# Mutating a minibinder against a NifU C-terminal domain protein

The target is NIF system FeS cluster assembly NifU C-terminal domain-containing protein.

Target sequence: MINREQVEAVLDKIRPAIQSDGGDVDLINIREDNVIEVRLKGACGTCPMATLTLKAGIERVMKEEIPEVVEVINV

Starting binder: HNNTGARRARRRRDRTIALLIALLILRRLPAEAREHGSIDELVAEVRRRFRRVYGYPPDISDDTGRDIIRDVYEFFAQ

A model of the two together, with the target as the first chain:
Amino acid sequence: MINREQVEAVLDKIRPAIQSDGGDVDLINIREDNVIEVRLKGACGTCPMATLTLKAGIERVMKEEIPEVVEVINV
Amino acid sequence: HNNTGARRARRRRDRTIALLIALLILRRLPAEAREHGSIDELVAEVRRRFRRVYGYPPDISDDTGRDIIRDVYEFFAQ
Repeated sequence: MINREQVEAVLDKIRPAIQSDGGDVDLINIREDNVIEVRLKGACGTCPMATLTLKAGIERVMKEEIPEVVEVINV
Repeated sequence: HNNTGARRARRRRDRTIALLIALLILRRLPAEAREHGSIDELVAEVRRRFRRVYGYPPDISDDTGRDIIRDVYEFFAQ
């Protein structure tokens, strides 16, 4: 089971790096099937390739910290 | 024994953050610049941005820094 506190802590650790690049990330939802829904915002939200790259990076971070995470999706 | 889980956790966290910073830096470079691979220069740029954003230098070795850059290059080389 995924702890919401743990997910928020992971996002808080990386949010400064994302913001320094002109973007941002919001946690939208933690699904019961362990998919983490986020919203990527800022300059990165206008380019599908940049969004895909950042999503993949966040997903790698999430799985390293929380092995039970199935996927991180941008909603 | 006196294993320092906090020290291991900090190194892991710093490595994870450095990986994301490397992704952010490299995604903005043209494909040609990514290919010629000034790895040590990119590690230095990751360290500088990490320090600027977080206020302290990352607890990663030079070898770990190079591994991170290579890992990100492989991600983009697909």

All structures and outcomes here are computed rather than measured, so read them as plausible but untested predictions.

## Round 1: L24→K + Y54→H

The binder takes L24→K in helix 1 and Y54→H in helix 3, and is predicted to bind far worse than the starting design, which remains the parent sequence. In the parent, L24 rests against the target's A17 and D21. The binder's Y54 covers target P16 and A17 and hydrogen-bonds to the backbone of K13 and A17.

The mutant cannot be placed reliably on the target, so its contacts are unknown. Making both positions more polar may be the trouble, but their effects cannot be separated.

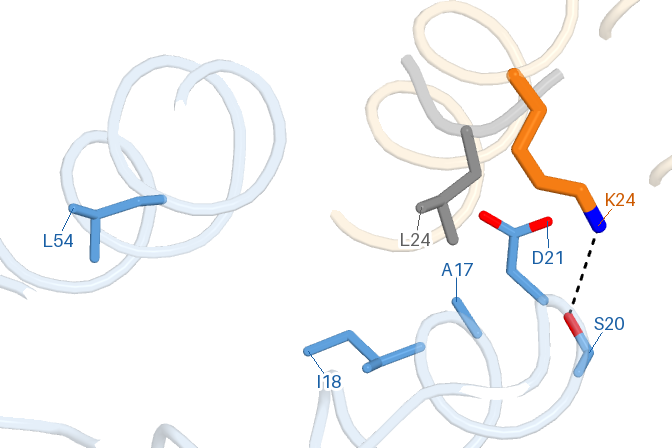
L24→K near target A17, D21 and L54, with the old side chain in gray, the new one in orange and target residues in blue. In every panel, a dashed line is a polar contact in that particular model; the discussion ignores those that don't recur across predictions.

## Round 2: L24→K + R27→W

Combining L24→K + R27→W, both in helix 1, gives a design that is inferior by the score. K24 forms a salt bridge with target D21 but gives up leucine's contact with A17. The binder's R27 had its own bridge to D21 and a hydrogen bond to the target's A50 backbone, whereas tryptophan lies against target P48 and M49.

The binder shifts as a whole: its L20 leaves target I14 and I18, and its R49 lets go of D21. The contacts gained in the new position apparently do not repay these losses.

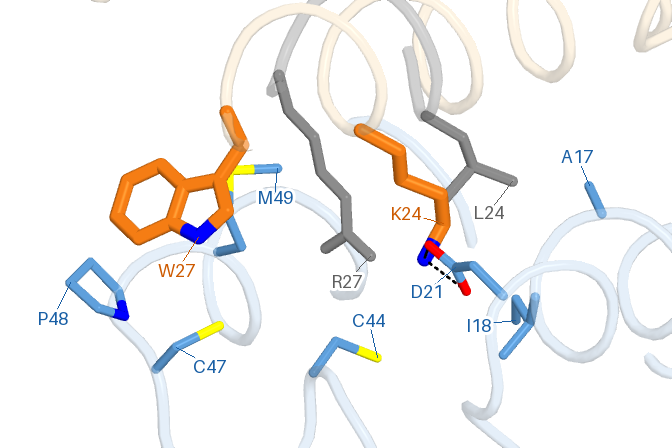
L24→K + R27→W, with target A17, D21, P48 and M49.

## Round 3: L20→I

L20→I in helix 1 comes out ahead in the prediction and joins the parent sequence. Leucine sat against the target's I14, I18 and G57. Isoleucine keeps I14 and G57 and trades I18 for V61. Nearby, binder R27 moves from target T53 toward A50, and binder F75 reaches G57.

The two side chains are the same size and both hydrophobic, so the gain probably comes from shape, with isoleucine branching closer to the backbone.

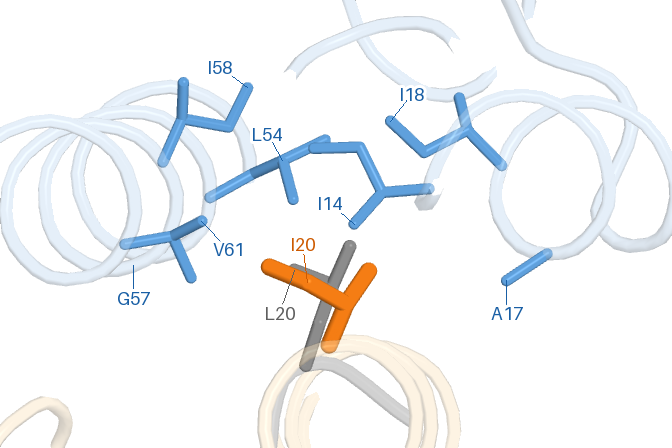
L20→I among target I14, I18, G57 and V61.

## Round 4: D71→S

With D71→S in helix 4, the design is predicted to bind worse. Aspartate forms a salt bridge with the target's R60, while the short, neutral serine only grazes it. Losing the charge pair is a plausible cost in this setting, and D71 stays.

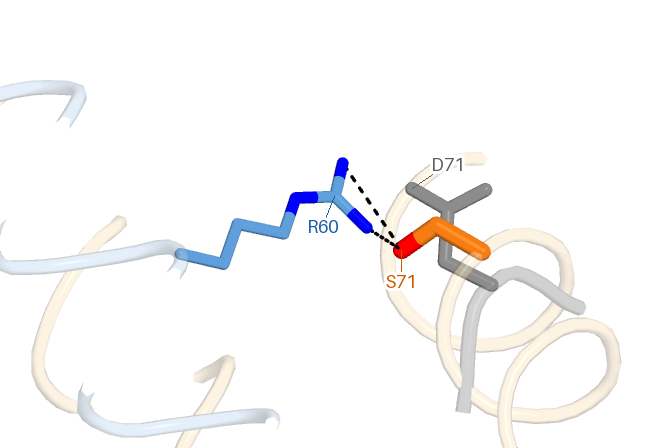
D71→S beside target R60.

## Round 5: I17→Y

The helix 1 mutation I17→Y falls far behind in the prediction and is dropped. Isoleucine hardly reaches target K13, while tyrosine presses against both K13 and I14.

That extra contact comes with changes elsewhere. The binder's Y54 loses its hydrogen bond to the target's A17 backbone, and binder V53 and F75 change partners. The large ring may be nudging the interface out of a better fit.

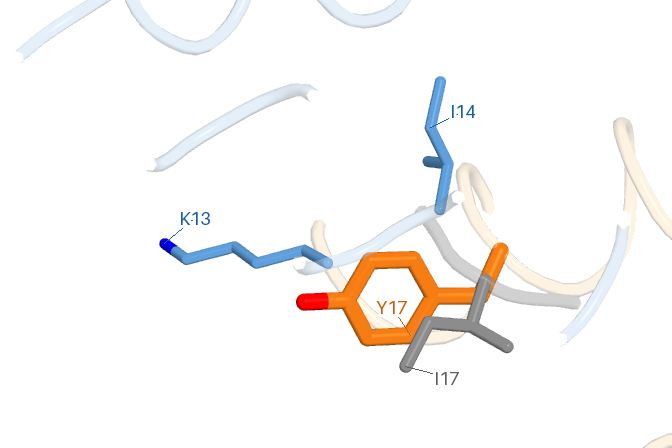
I17→Y next to target K13 and I14.

## Round 6: F75→I

F75→I in helix 4 is superior by the score and is carried forward. Phenylalanine spreads across the target's A56, G57 and R60, but isoleucine meets only R60. The contacts alone do not explain the gain, though a smaller side chain may sit more comfortably against this target helix.

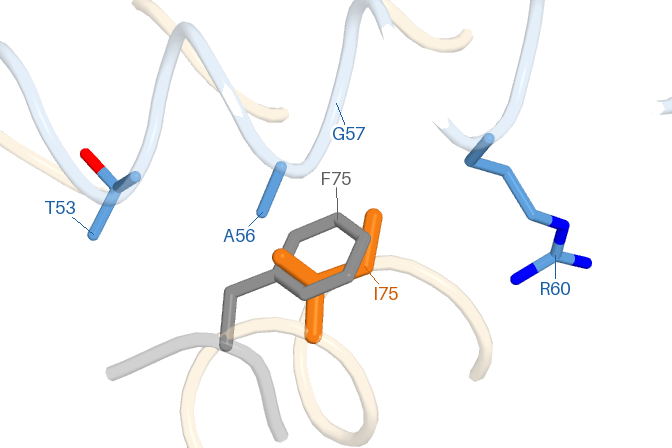
F75→I facing target T53, A56, G57 and R60.

## Round 7: T16→Q + L23→I

Helix 1 receives T16→Q + L23→I, and the result is predicted to bind better, becoming the parent sequence. Threonine touched target V61 and hydrogen-bonded to E65. The longer glutamine keeps both interactions and adds hydrogen bonds to target K13 and E64, a good match for an amide that can both donate and accept.

Binder I23 contacts target T53 and L54, as leucine did. The binder's I20 also gains target I58, and its L24 gains L54. Either the polar network or the closer packing could account for the improvement.

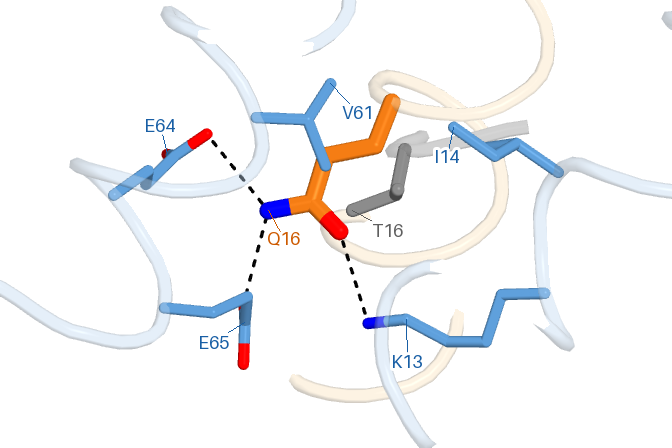
T16→Q with target K13, V61, E64 and E65.

## Round 8: L19→F

L19→F in helix 1 comes out level with the parent sequence and is not kept. Leucine leans on the target's R60, and phenylalanine extends that contact to G57 and V61. Covering more of the target brings no clear predicted benefit here.

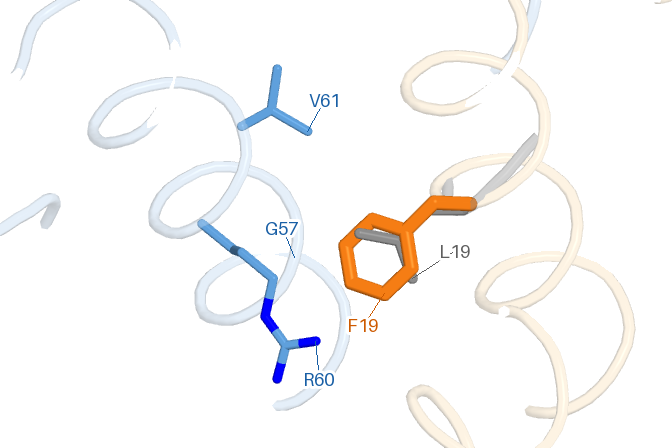
L19→F against target G57, R60 and V61.

## Round 9: L19→F + D71→N

Pairing L19→F + D71→N leaves the prediction about the same, so the parent sequence stands. F19 again covers target G57, R60 and V61, while the neutral N71 loses the salt bridge and scarcely meets R60.

Serine lost the same bridge in round 4 and fared worse, so the bridge does not seem essential in every setting. Asparagine may be a gentler substitute, or F19 and the mutations adopted since then may compensate.

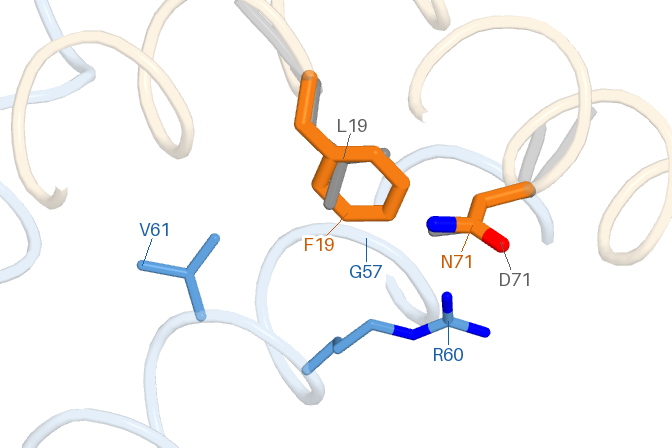
L19→F + D71→N, with target G57, R60 and V61.

## Round 10: V53→M + I75→L

A variant carrying V53→M in helix 3 and I75→L in helix 4 is inferior by the score and is set aside. Valine contacts the target's P16 and S20, while methionine lies on A17 and S20. Binder I75, which in this parent meets target T53 and R60, gives way to a leucine that only skims the surface.

The salt bridge from binder R49 to target D21 disappears too. Any of these changes could contribute to the decline.

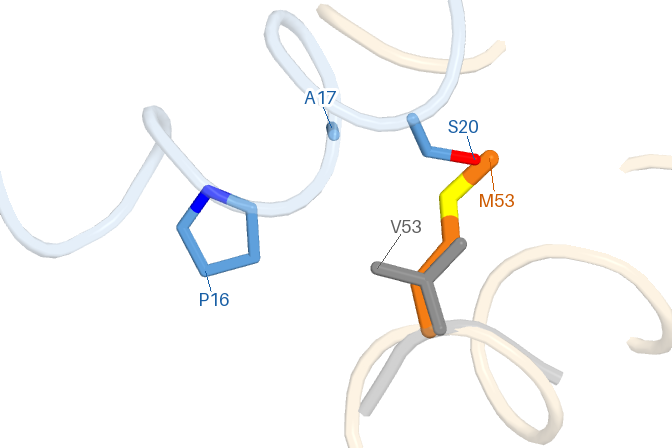
V53→M near target P16, A17 and S20.

## Round 11: R7→A

R7→A, early in helix 1, makes no real difference to the prediction. Neither side chain has a lasting contact with the target, which fits the indifference to size and charge here. The parent sequence keeps R7.

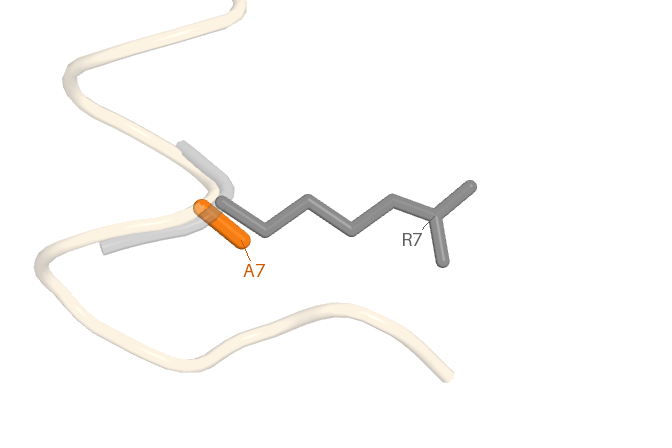
R7→A, with no target residue close enough to be drawn.

## Round 12: R13→E

Reversing a helix 1 charge with R13→E yields a tie by the score, and arginine stays. Both side chains rest against the target's K13. Glutamate might be expected to pair with that lysine, but no salt bridge appears in the model.

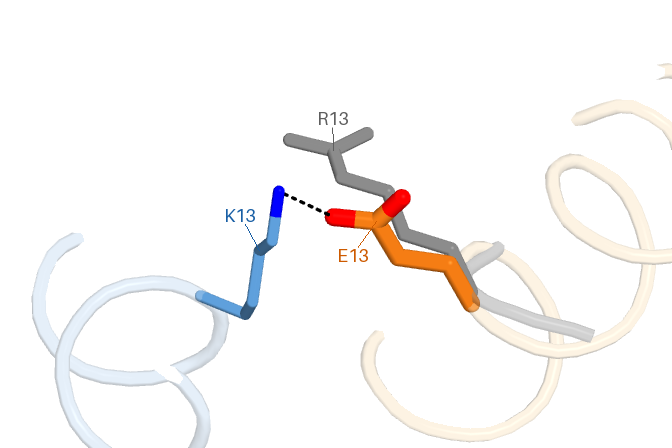
The binder's R13→E beside target K13.

## Round 13: I23→Q + Y54→M

I23→Q in helix 1 and Y54→M in helix 3 together come out behind in the prediction, and neither is kept. Glutamine exchanges isoleucine's packing against target T53 and L54 for a hydrogen bond to the T53 backbone. Methionine has neither tyrosine's ring nor its hydroxyl: it loses the backbone hydrogen bonds to target K13 and A17 and merely brushes P16. Binder I20 also slips off target V61.

Both rounds that replace Y54 fare poorly, which suggests that it matters, although each includes a second mutation.

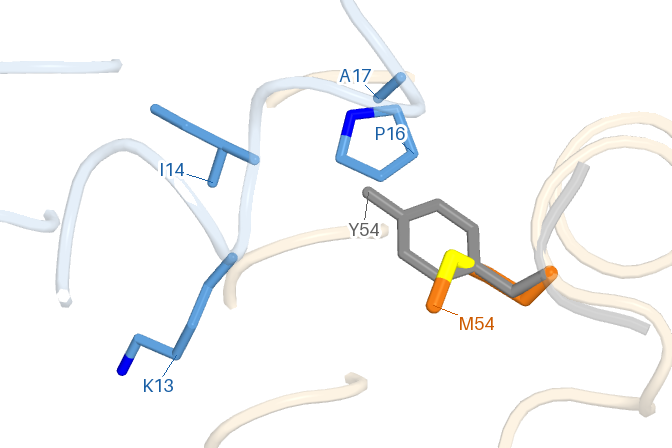
Y54→M with target K13, P16 and A17.

## Round 14: L19→F + Y73→R

With L19→F + Y73→R, the design is predicted to bind better, and both mutations enter the parent sequence. F19 adds target G57 and V61 to leucine's contact with R60, and binder R27 gains a hydrogen bond to the target's A50 backbone.

Position 73, in helix 4, makes no persistent target contact as either residue. Since L19→F alone was neutral, R73 probably contributes, perhaps through the binder's own fold or overall charge.

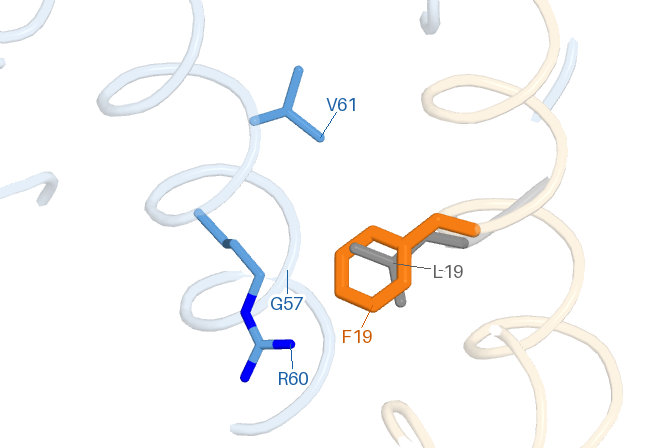
L19→F alongside target G57, R60 and V61.

## Round 15: Q16→H

Q16→H in helix 1 is predicted to bind about as well as the parent sequence, which retains glutamine. Histidine preserves the hydrogen bonds to target E64 and E65 and the contact with V61, but lacks the bond to K13. That bond therefore looks dispensable when the glutamates are engaged.

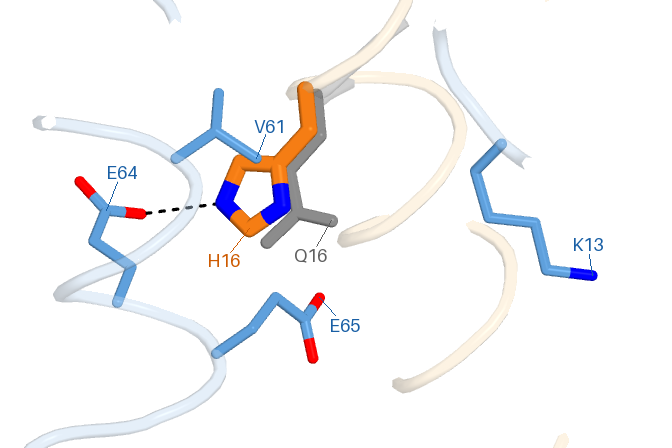
Q16→H among target K13, V61, E64 and E65.

## Round 16: F19→I + I20→F

Swapping neighbors in helix 1, F19→I + I20→F, is far inferior by the score and is discarded. I19 keeps only a faint contact with target R60. F20 reaches target I18 and L54 while losing V61, and binder I21 comes away from target A17.

Leucine and phenylalanine were both tolerated at position 19, so an oversized ring at 20 is a reasonable suspect. A cost from I19 cannot be excluded, however.

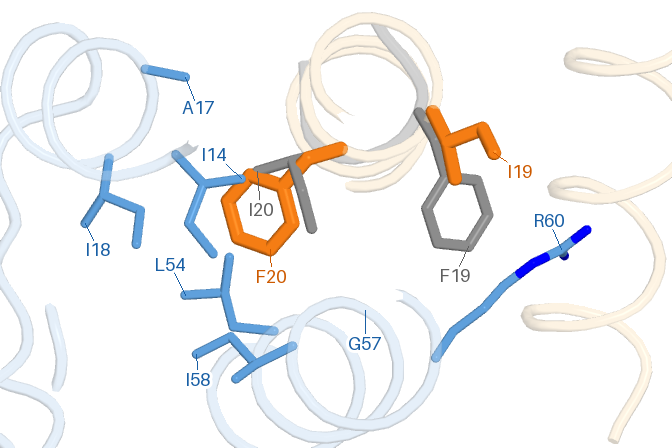
F19→I + I20→F, with target I14, I18, L54, G57, I58 and R60.

## Round 17: R13→E

On the current parent sequence, R13→E again finishes about even in the prediction and is not adopted. Glutamate lies against target K13 just as arginine does, further evidence that charge matters little at this position.

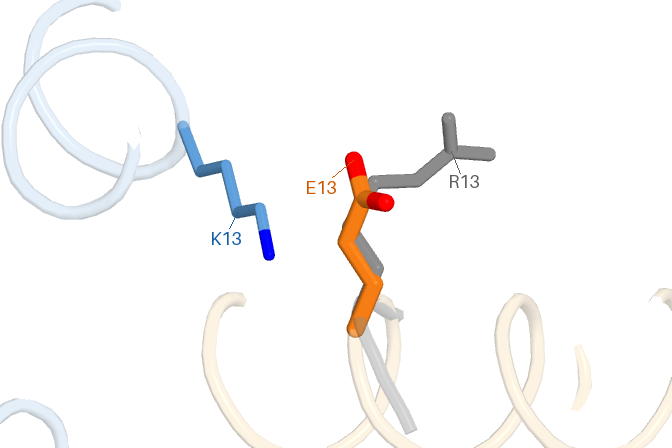
The binder's R13→E next to target K13.

## Round 18: F19→L

Restoring leucine with F19→L is roughly equivalent by the score, so F19 remains. The side chain's contact shrinks to target R60, and binder R27 loses its hydrogen bond to the target's A50 backbone.

Because this variant still carries R73, it points to Y73→R as the likelier source of the gain in round 14, for reasons the contacts do not reveal.

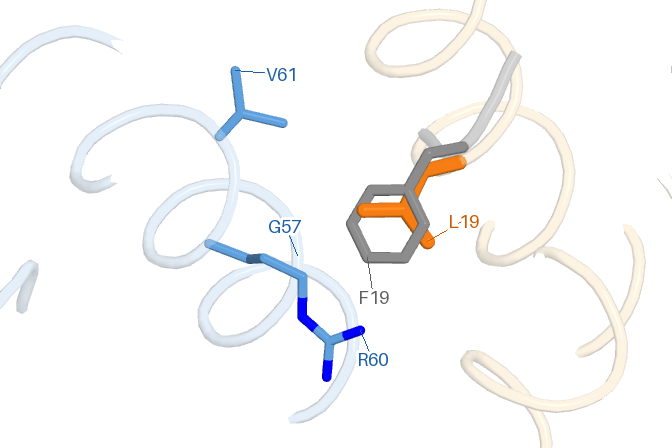
F19→L facing target G57, R60 and V61.

## The final design

The best design overall comes from round 14 and is predicted to bind far better than the start. It carries T16→Q + L19→F + L20→I + L23→I + Y73→R + F75→I, and its interface is modelled with confidence.

Final sequence: HNNTGARRARRRRDRQIAFIIAILILRRLPAEAREHGSIDELVAEVRRRFRRVYGYPPDISDDTGRDIIRDVREIFAQ

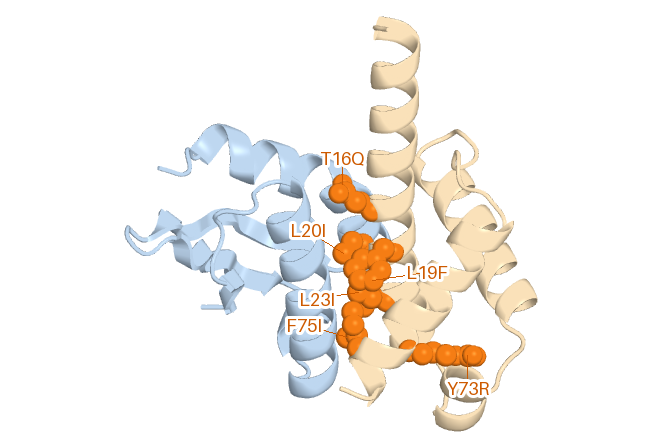
The final complex, with the target in pale blue, the binder in pale orange and side chains that differ from the start as orange spheres.

## What this target wants from a binder

The predictions favor medium-sized aliphatic side chains along the middle of helix 1. Isoleucine is preferred at binder position 20, against target I14, G57, I58 and V61. The binder's I21, I23 and L24 extend that surface over target A17, T53 and L54. Binder position 19 accepts leucine or phenylalanine, while isoleucine does better than phenylalanine at 75.

Around this core, the favored designs supply polar partners. Glutamine or histidine at binder position 16 hydrogen-bonds to target E64 and E65. The binder's R27, R28 and R49 surround target D21, and its Y54 bonds to the target backbone at K13 and A17. Binder D71 pairs with target R60, although asparagine is tolerated alongside F19. Away from the interface, arginine appears helpful at 73, and the changes tried at 7 and 13 matter little.

The predictions argue against tyrosine at binder position 17 and serine at 71. Less certainly, because the mutations came in pairs, they also discourage phenylalanine at 20, lysine at 24 and replacing Y54 or R27. A bulkier residue that touches more of the target is not favored when it displaces the contacts around it.